# Mutations in a minibinder against a DUF3630 family protein

The binder covers a surface of β-strands and adjoining loops on a DUF3630 family protein from an unclassified *Mucilaginibacter*. This surface mixes aromatic, aliphatic, polar and charged side chains.

Target sequence: MKSITNEIGFKEITIVDDCDFELFYLCAENLGKLLGIAYTNQVHDFDSIYWEFDFMGAMFILHYNIYLGISIYSQKGKDSSPADNKILDEIYELIKDSSIVS

Starting design, 72 residues: GNLANLSLSKQAKAFLKNNGVVLDPKKIARFVRFIRLSGGDEEDEEAIRRLLEDEPDEVIEVALEFYRKAKQ

The two are predicted to dock like this:
């Protein structure tokens, strides 16, 4: 698990690089319990899943894609504020040593 | 219409293929993710050009054509 700035210019947490959609549901359940959040605006596609959540007043997306794995990033993407990015860093610190995918 | 409710990923792949463009699957996934998160302004088109900067200009122009249609 790592925190990066991606090639499009926004911060993301890469939880796992390669997995199936069943691992996404396990990850989402564990993340929800760990952060005390619920998911909204749940979008499903044949190769991807996008679930939104609020944490500390900012909106994030838990994202699965069959080629990208599982990631978290701001719903604003490249337009995320420094405050939103700080909250994303806090999410990373909360989950980096946890068993959310096992 | 209701017959055009293909997923954005399927629409992108079909449009690119119909225009003779084959992109790496991870690059298509990042492109589709960007489409979902963007508002369709000129700054967003420049981000697409950066995402595809290693592709030929004709490939980039096909991708931008799809992006503009997706944002109408």
């Amino acid at each position: 698990m790592k925190s990066i700035t991606n090639e499009i210019g926004f911060k993301e947490i890469t939880i796992v690089d390669d997995c199936d959609f069943e691992l996404f549901y396990l990850c989402a359940e564990n993340l929800g319990k760990l952060l005390g959040i619920a998911y909204t605006n749940q979008v499903h596609d044949f190769d991807s899943i996008y679930w939104e959540f609020d944490f500390m007043g900012a909106m994030f997306i838990l994202h699965y894609n069959i080629y990208l794995g599982i990631s978290i990033y701001s719903q604003k993407g490249k337009d995320s504020s420094p405050a939103d990015n700080k909250i994303l860093d806090e999410i990373y610190e909360l989950i980096k040593d946890s068993s959310i995918v096992s | 219409g209701n017959l055009a409710n293909l997923s954005l990923s399927k629409q992108a792949k079909a449009f690119l293929k119909n225009n003779g463009v084959v992109l790496d699957p991870k690059k298509i996934a990042r492109f589709v993710r960007f489409i979902r998160l963007s508002g369709g302004d000129e700054e967003d088109e420049e981000a697409i050009r950066r995402l595809l900067e290693d592709e030929p200009d004709e490939v980039i122009e096909v991708a931008l054509e799809f992006y503009r249609k997706a944002k109408q």

All structures and binding outcomes here are computational estimates, and none has been measured. Each variant is made from and compared with the baseline, the best design up to that point. Mutations are always in the binder.

## L to F at position 51

L51 lies in helix 4, with no assignable contacts because the starting design cannot be placed reliably on the target. The mutation leaves predicted binding about the same and is dropped. Placement remains uncertain with F51, so no structural explanation is available.

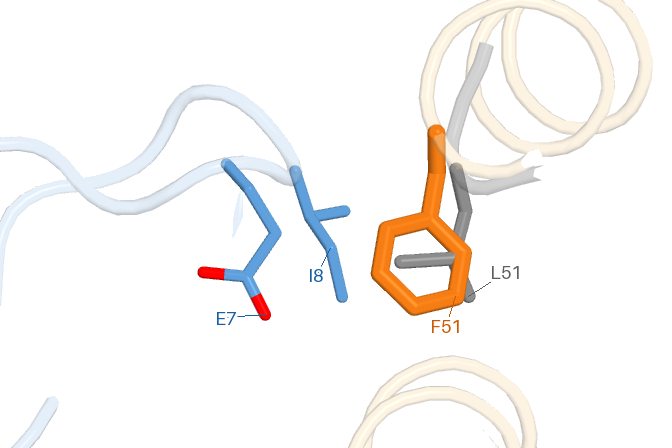
L to F at position 51 near target E7 and I8, with the old side chain gray, the new one orange and target residues blue. Only one of the repeated predictions is pictured each time, with dashes for its possible hydrogen bonds; the discussion ignores those that don't recur across predictions.

## R to Q at position 33

R33, in helix 3, likewise has no assignable contacts. Glutamine is predicted to strengthen binding and enters the baseline. The binder now adopts a defined pose, with Q33 against target I8, H63 and Y73. A shorter, neutral side chain probably suits this partly hydrophobic patch better than a charged one.

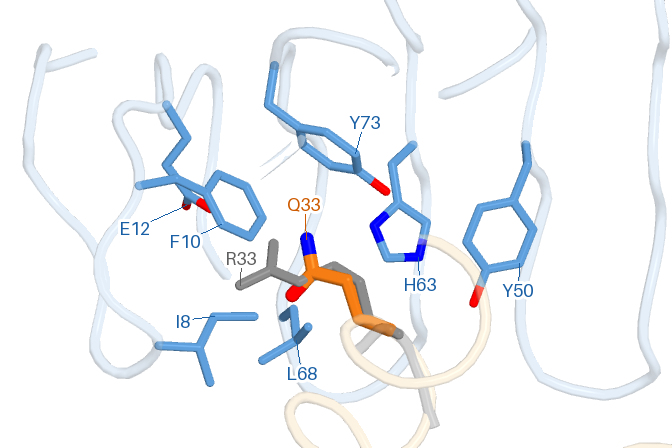
R to Q at position 33, with target I8, H63 and Y73.

## P to K at position 25

P25 in helix 3 rests against target Y67. Lysine makes little difference to predicted binding, and proline stays. K25 also meets Y67, suggesting that this contact does not require the proline ring.

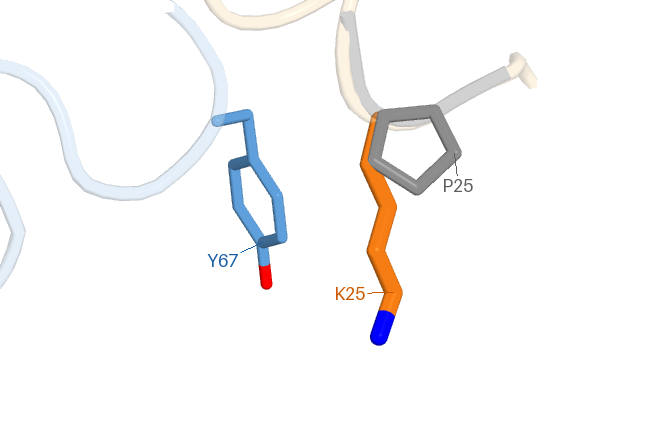
P to K at position 25 beside target Y67.

## S to N at position 7 and R to F at position 30

Loop residue S7 hydrogen-bonds to target D45. R30 in helix 3 lies against target N6 and L68 and forms salt bridges with E7 and E12. The pair is predicted to weaken binding greatly and is discarded. No reliable pose remains. Removing the charge that pairs with the glutamates is a plausible cause, although the two mutations are not separated.

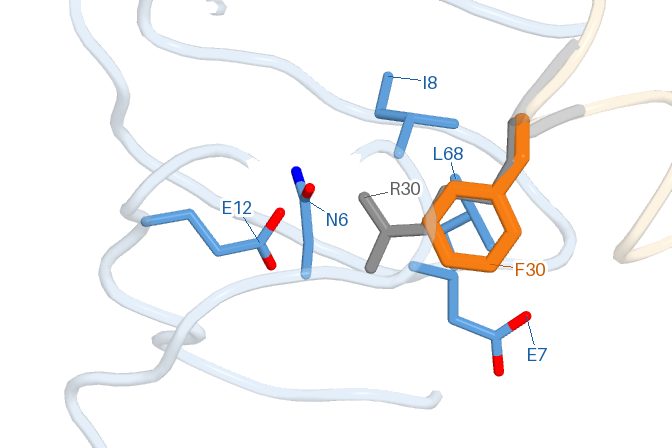
R to F at position 30, with target N6, E7, E12 and L68.

## L to H at position 37

L37 in helix 3 contacts target F10 and Y73. Histidine is predicted to strengthen binding and is carried forward. H37 keeps both partners, reaches target I61 and hydrogen-bonds to Y73, while binder Q33 and F34 gain contact with F10. A ring that can both pack and hydrogen-bond appears well matched to this aromatic patch.

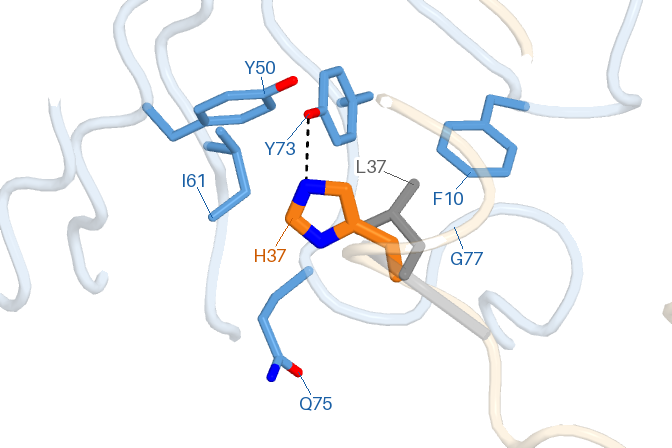
L to H at position 37 among target F10, I61 and Y73.

## F to V at position 34

F34 in helix 3 touches target I8, F10 and K78. Predicted binding weakens with valine, so phenylalanine is retained. V34 reaches only I8, and other contacts lapse, including that of binder H37 with target F10. Valine is probably too short to span this surface.

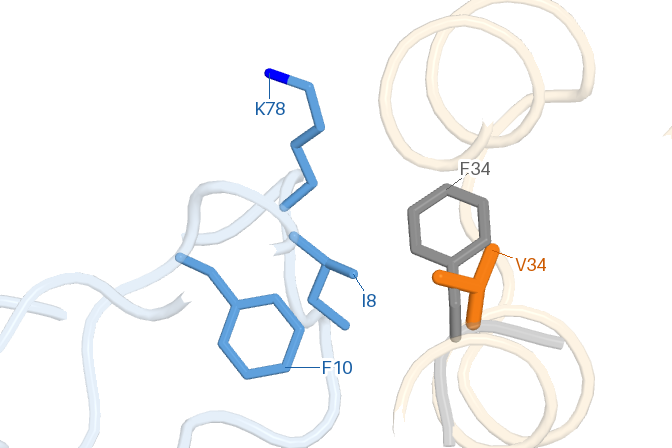
F to V at position 34, with target I8, F10 and K78.

## D to L at position 44

D44 in helix 4 lies against target K78 and forms a salt bridge with it, close to the like-charged D79. Leucine is predicted to weaken binding sharply and is not kept. L44 only grazes K78, and binder F34 and H37 lose target F10. The salt bridge evidently outweighs any repulsion from D79 in the model.

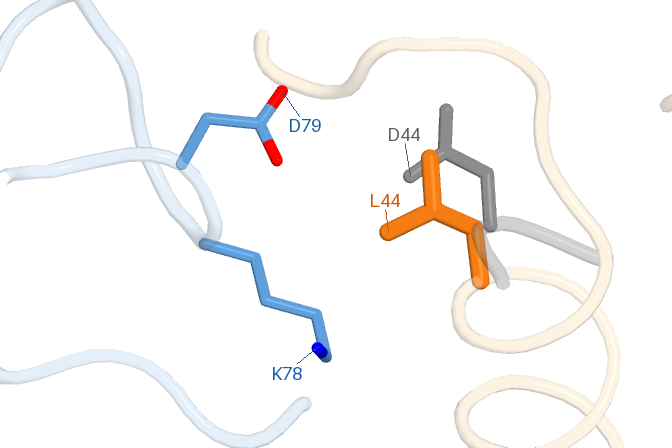
D to L at position 44 near target K78 and D79.

## L to I at position 23, A to D at position 47 and K to L at position 69

L23 in a loop and K69 in helix 5 make no consistent target contact, while A47 in helix 4 brushes target K78. Together the mutations are predicted to strengthen binding, and all three join the baseline. Binder D47 and D41 form new salt bridges with K78, whereas I23 and L69 stay off the interface. Added negative charge around the lysine is a likely explanation, though no mutation is tested alone.

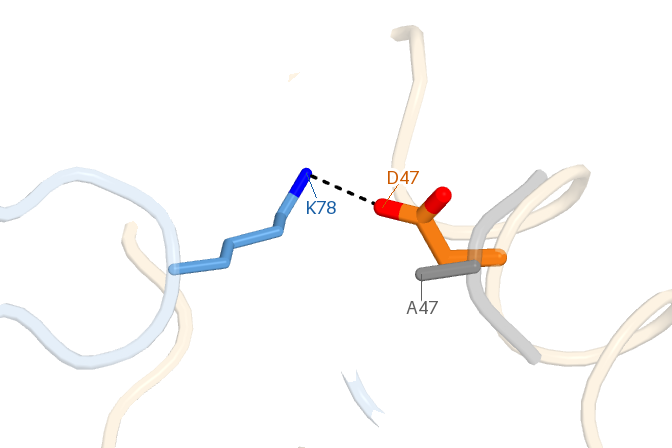
A to D at position 47 beside target K78.

## L to F at position 8 and S to Q at position 9

In helix 2, L8 lightly touches target D45. S9 sits against target D45 and F46, with a backbone hydrogen bond to D45 and a hydrogen bond to target D47. Predicted binding is much weaker in this variant, and the baseline stands. F8 still only skims D45. Q9 keeps the hydrogen bonds and adds one to target S48 but loses the packing, and binder K13 leaves F46. The larger side chains may prevent helix 2 from seating closely.

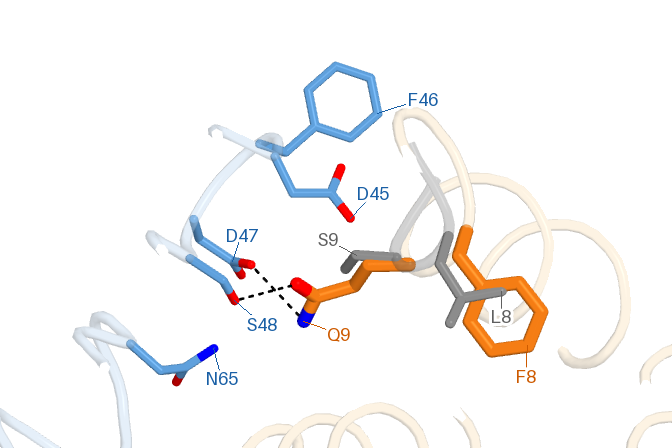
L to F at position 8 and S to Q at position 9, with target D45, F46, D47 and S48.

## F to Q at position 34 and D to V at position 44

F34 now contacts target I8 and K78, and D44 pairs with that same lysine. The combination is predicted to weaken binding severely and is set aside. Q34 retains only I8, V44 has no lasting contact, and binder H37 loses target F10 and a hydrogen bond to the Q75 backbone. Both mutations withdraw partners from K78, so both may contribute, in line with the earlier single mutations.

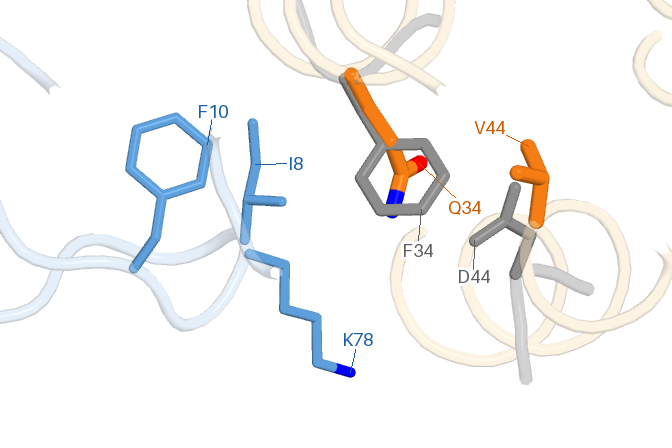
F to Q at position 34 and D to V at position 44, with target I8, F10 and K78.

## K to A at position 10

K10 in helix 2 leans on target F46. Predicted binding is essentially unchanged, and lysine remains. A10 still contacts F46, which suggests that neither the length nor the charge of lysine is needed.

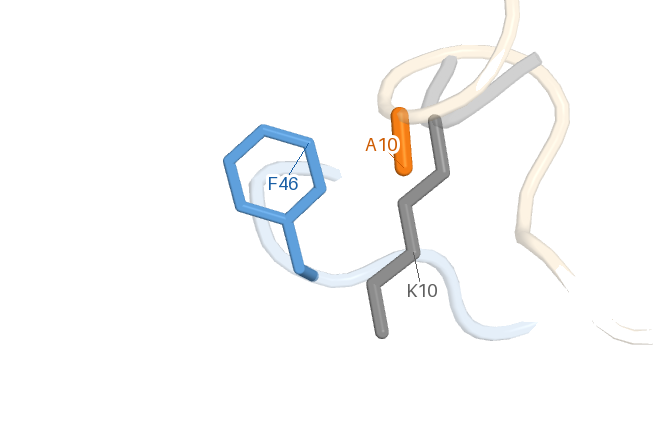
K to A at position 10 beside target F46.

## I to R at position 28 and S to T at position 38

Neither I28 in helix 3 nor loop residue S38 consistently touches the target. This variant is predicted to strengthen binding and becomes the baseline. R28 makes glancing contact with target F46, D47 and Y67, as T38 does with target K78, while binder K13 loses a salt bridge to target D47. These contacts do not readily explain the gain.

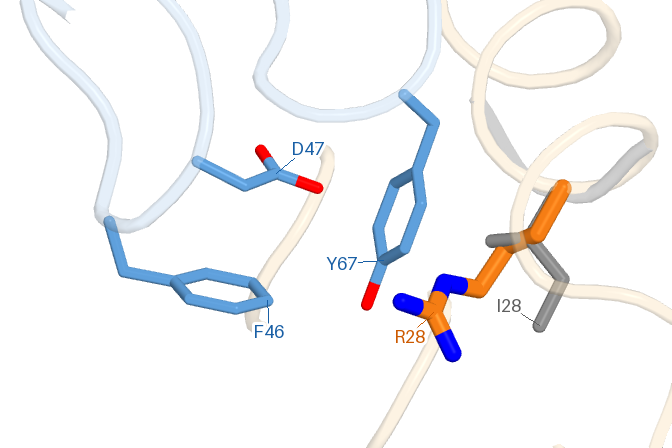
I to R at position 28 near target F46, D47 and Y67.

## A to L at position 29

A29 in helix 3 sits against target L68. Leucine is predicted to weaken binding markedly, so alanine stays. L29 meets target D47, N65 and Y67 instead. Binder R28 gains a salt bridge to target D47, but binder F34 and L51 lose target I8 and E7, respectively. The extra bulk probably displaces the helix.

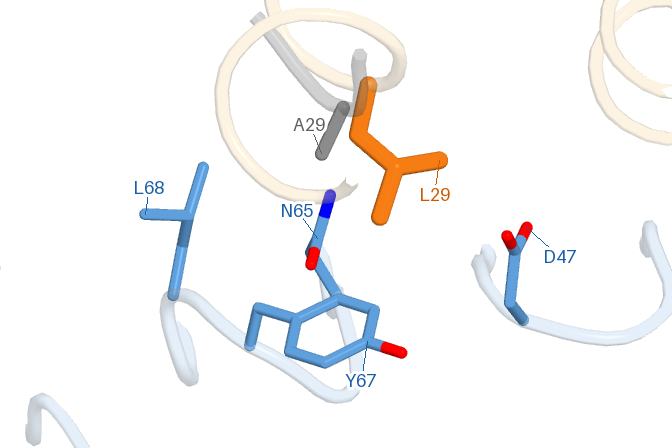
A to L at position 29, with target D47, N65, Y67 and L68.

## K to A at position 26, A to K at position 29 and E to Y at position 43

In helix 3, K26 contacts target Y67 and L68, and A29 also meets L68. E43 in helix 4 grazes target K78. Predicted binding weakens greatly, and none of the mutations is kept. The binder can no longer be placed reliably. Crowding at position 29 would agree with the preceding variant, but the other mutations may also matter.

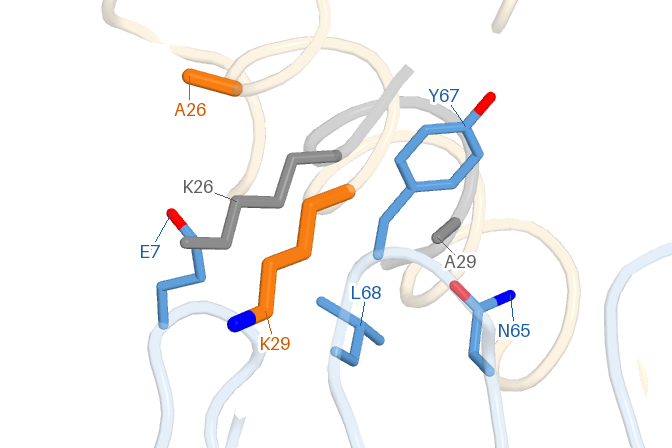
K to A at position 26 and A to K at position 29, overlaid on the baseline pose with target E7, N65, Y67 and L68.

## K to I at position 10 and R to A at position 30

K10 contacts target F46 and makes a backbone hydrogen bond to D45. R30 lies across target N6, E7, I8 and L68, with salt bridges to E7 and E12. The variant is predicted to bind far more weakly and is dropped. I10 keeps F46 but not the hydrogen bond, and A30 retains only slight contact with L68. The missing arginine is the likelier cause, though it is not isolated here.

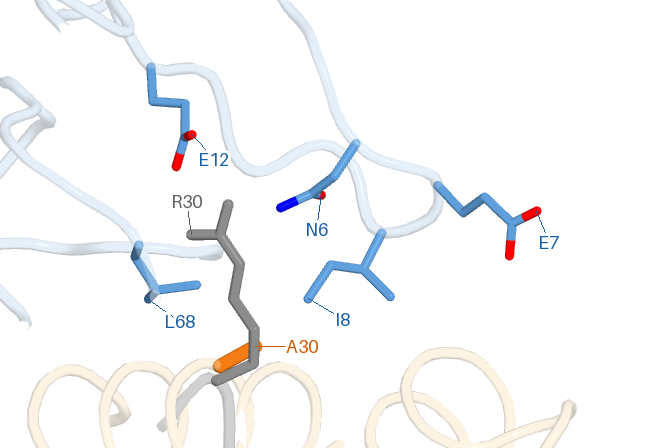
R to A at position 30, with target N6, E7, I8, E12 and L68.

## P to S at position 25, R to Y at position 28 and R to A at position 30

Along helix 3, P25 rests on target Y67, R28 brushes target F46, D47 and Y67, and R30 bridges target E7 and E12. These mutations are predicted to weaken binding substantially, leaving the baseline unchanged. The pose becomes uncertain. Loss of R30 may again contribute, possibly compounded by the changes facing Y67.

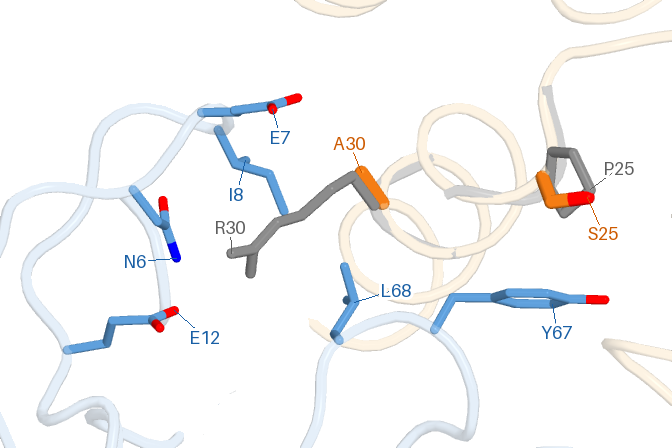
P to S at position 25 and R to A at position 30, with target E7, E12, Y67 and L68.

## R to L at position 30

Here only R30 changes, the residue that pairs with target E7 and E12 and covers N6, I8 and L68. Leucine is predicted to weaken binding greatly and is discarded. L30 holds only L68, and more distant contacts lapse, including those of binder F34 and D41 with target K78. Hydrophobic packing apparently cannot replace the charge and reach of arginine, which also fits the variants with phenylalanine or alanine here.

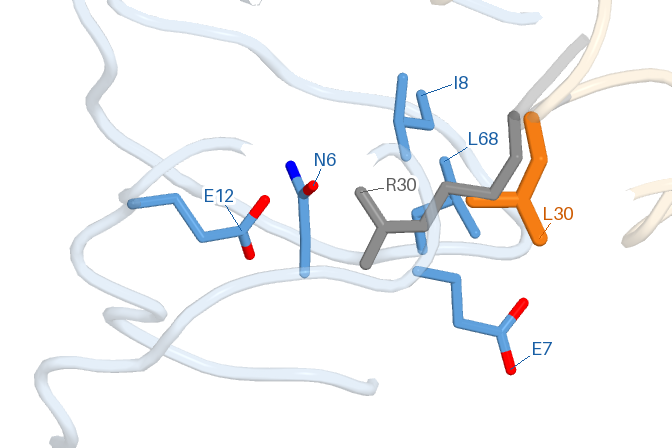
R to L at position 30, with target N6, E7, I8, E12 and L68.

## The final design and the target's preferences

The best design is the variant that adds R28 and T38, and it also carries I23, Q33, H37, D47 and L69 from earlier mutations. It has a confidently modelled interface and is predicted to bind far more strongly than the start.

Final sequence: GNLANLSLSKQAKAFLKNNGVVIDPKKRARFVQFIRHTGGDEEDEEDIRRLLEDEPDEVIEVALEFYRLAKQ

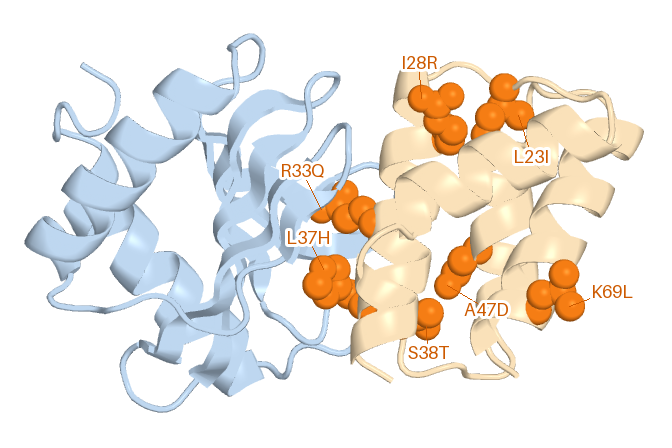
The final complex, with the target pale blue, the binder pale orange and side chains that differ from the start as orange spheres.

The predictions favor an interface centered on binder helix 3. Arginine at position 30 pairs with target E7 and E12. Neutral glutamine at 33, a large aromatic at 34 and a hydrogen-bonding histidine at 37 cover the patch around target I8, F10 and Y73. Acidic side chains are favored around target K78, most clearly at binder position 44, with 41 and 47 also forming salt bridges.

Small residues appear preferable where the fit is close: alanine at 29 against target L68, and probably serine at 9 against target D45 and F46. Positions 10 and 25 each tolerate the single mutation tried. The predictions disfavor removing the charge at 30 or 44, shrinking the side chain at 34, and adding bulk at 29 or at 8 and 9 together.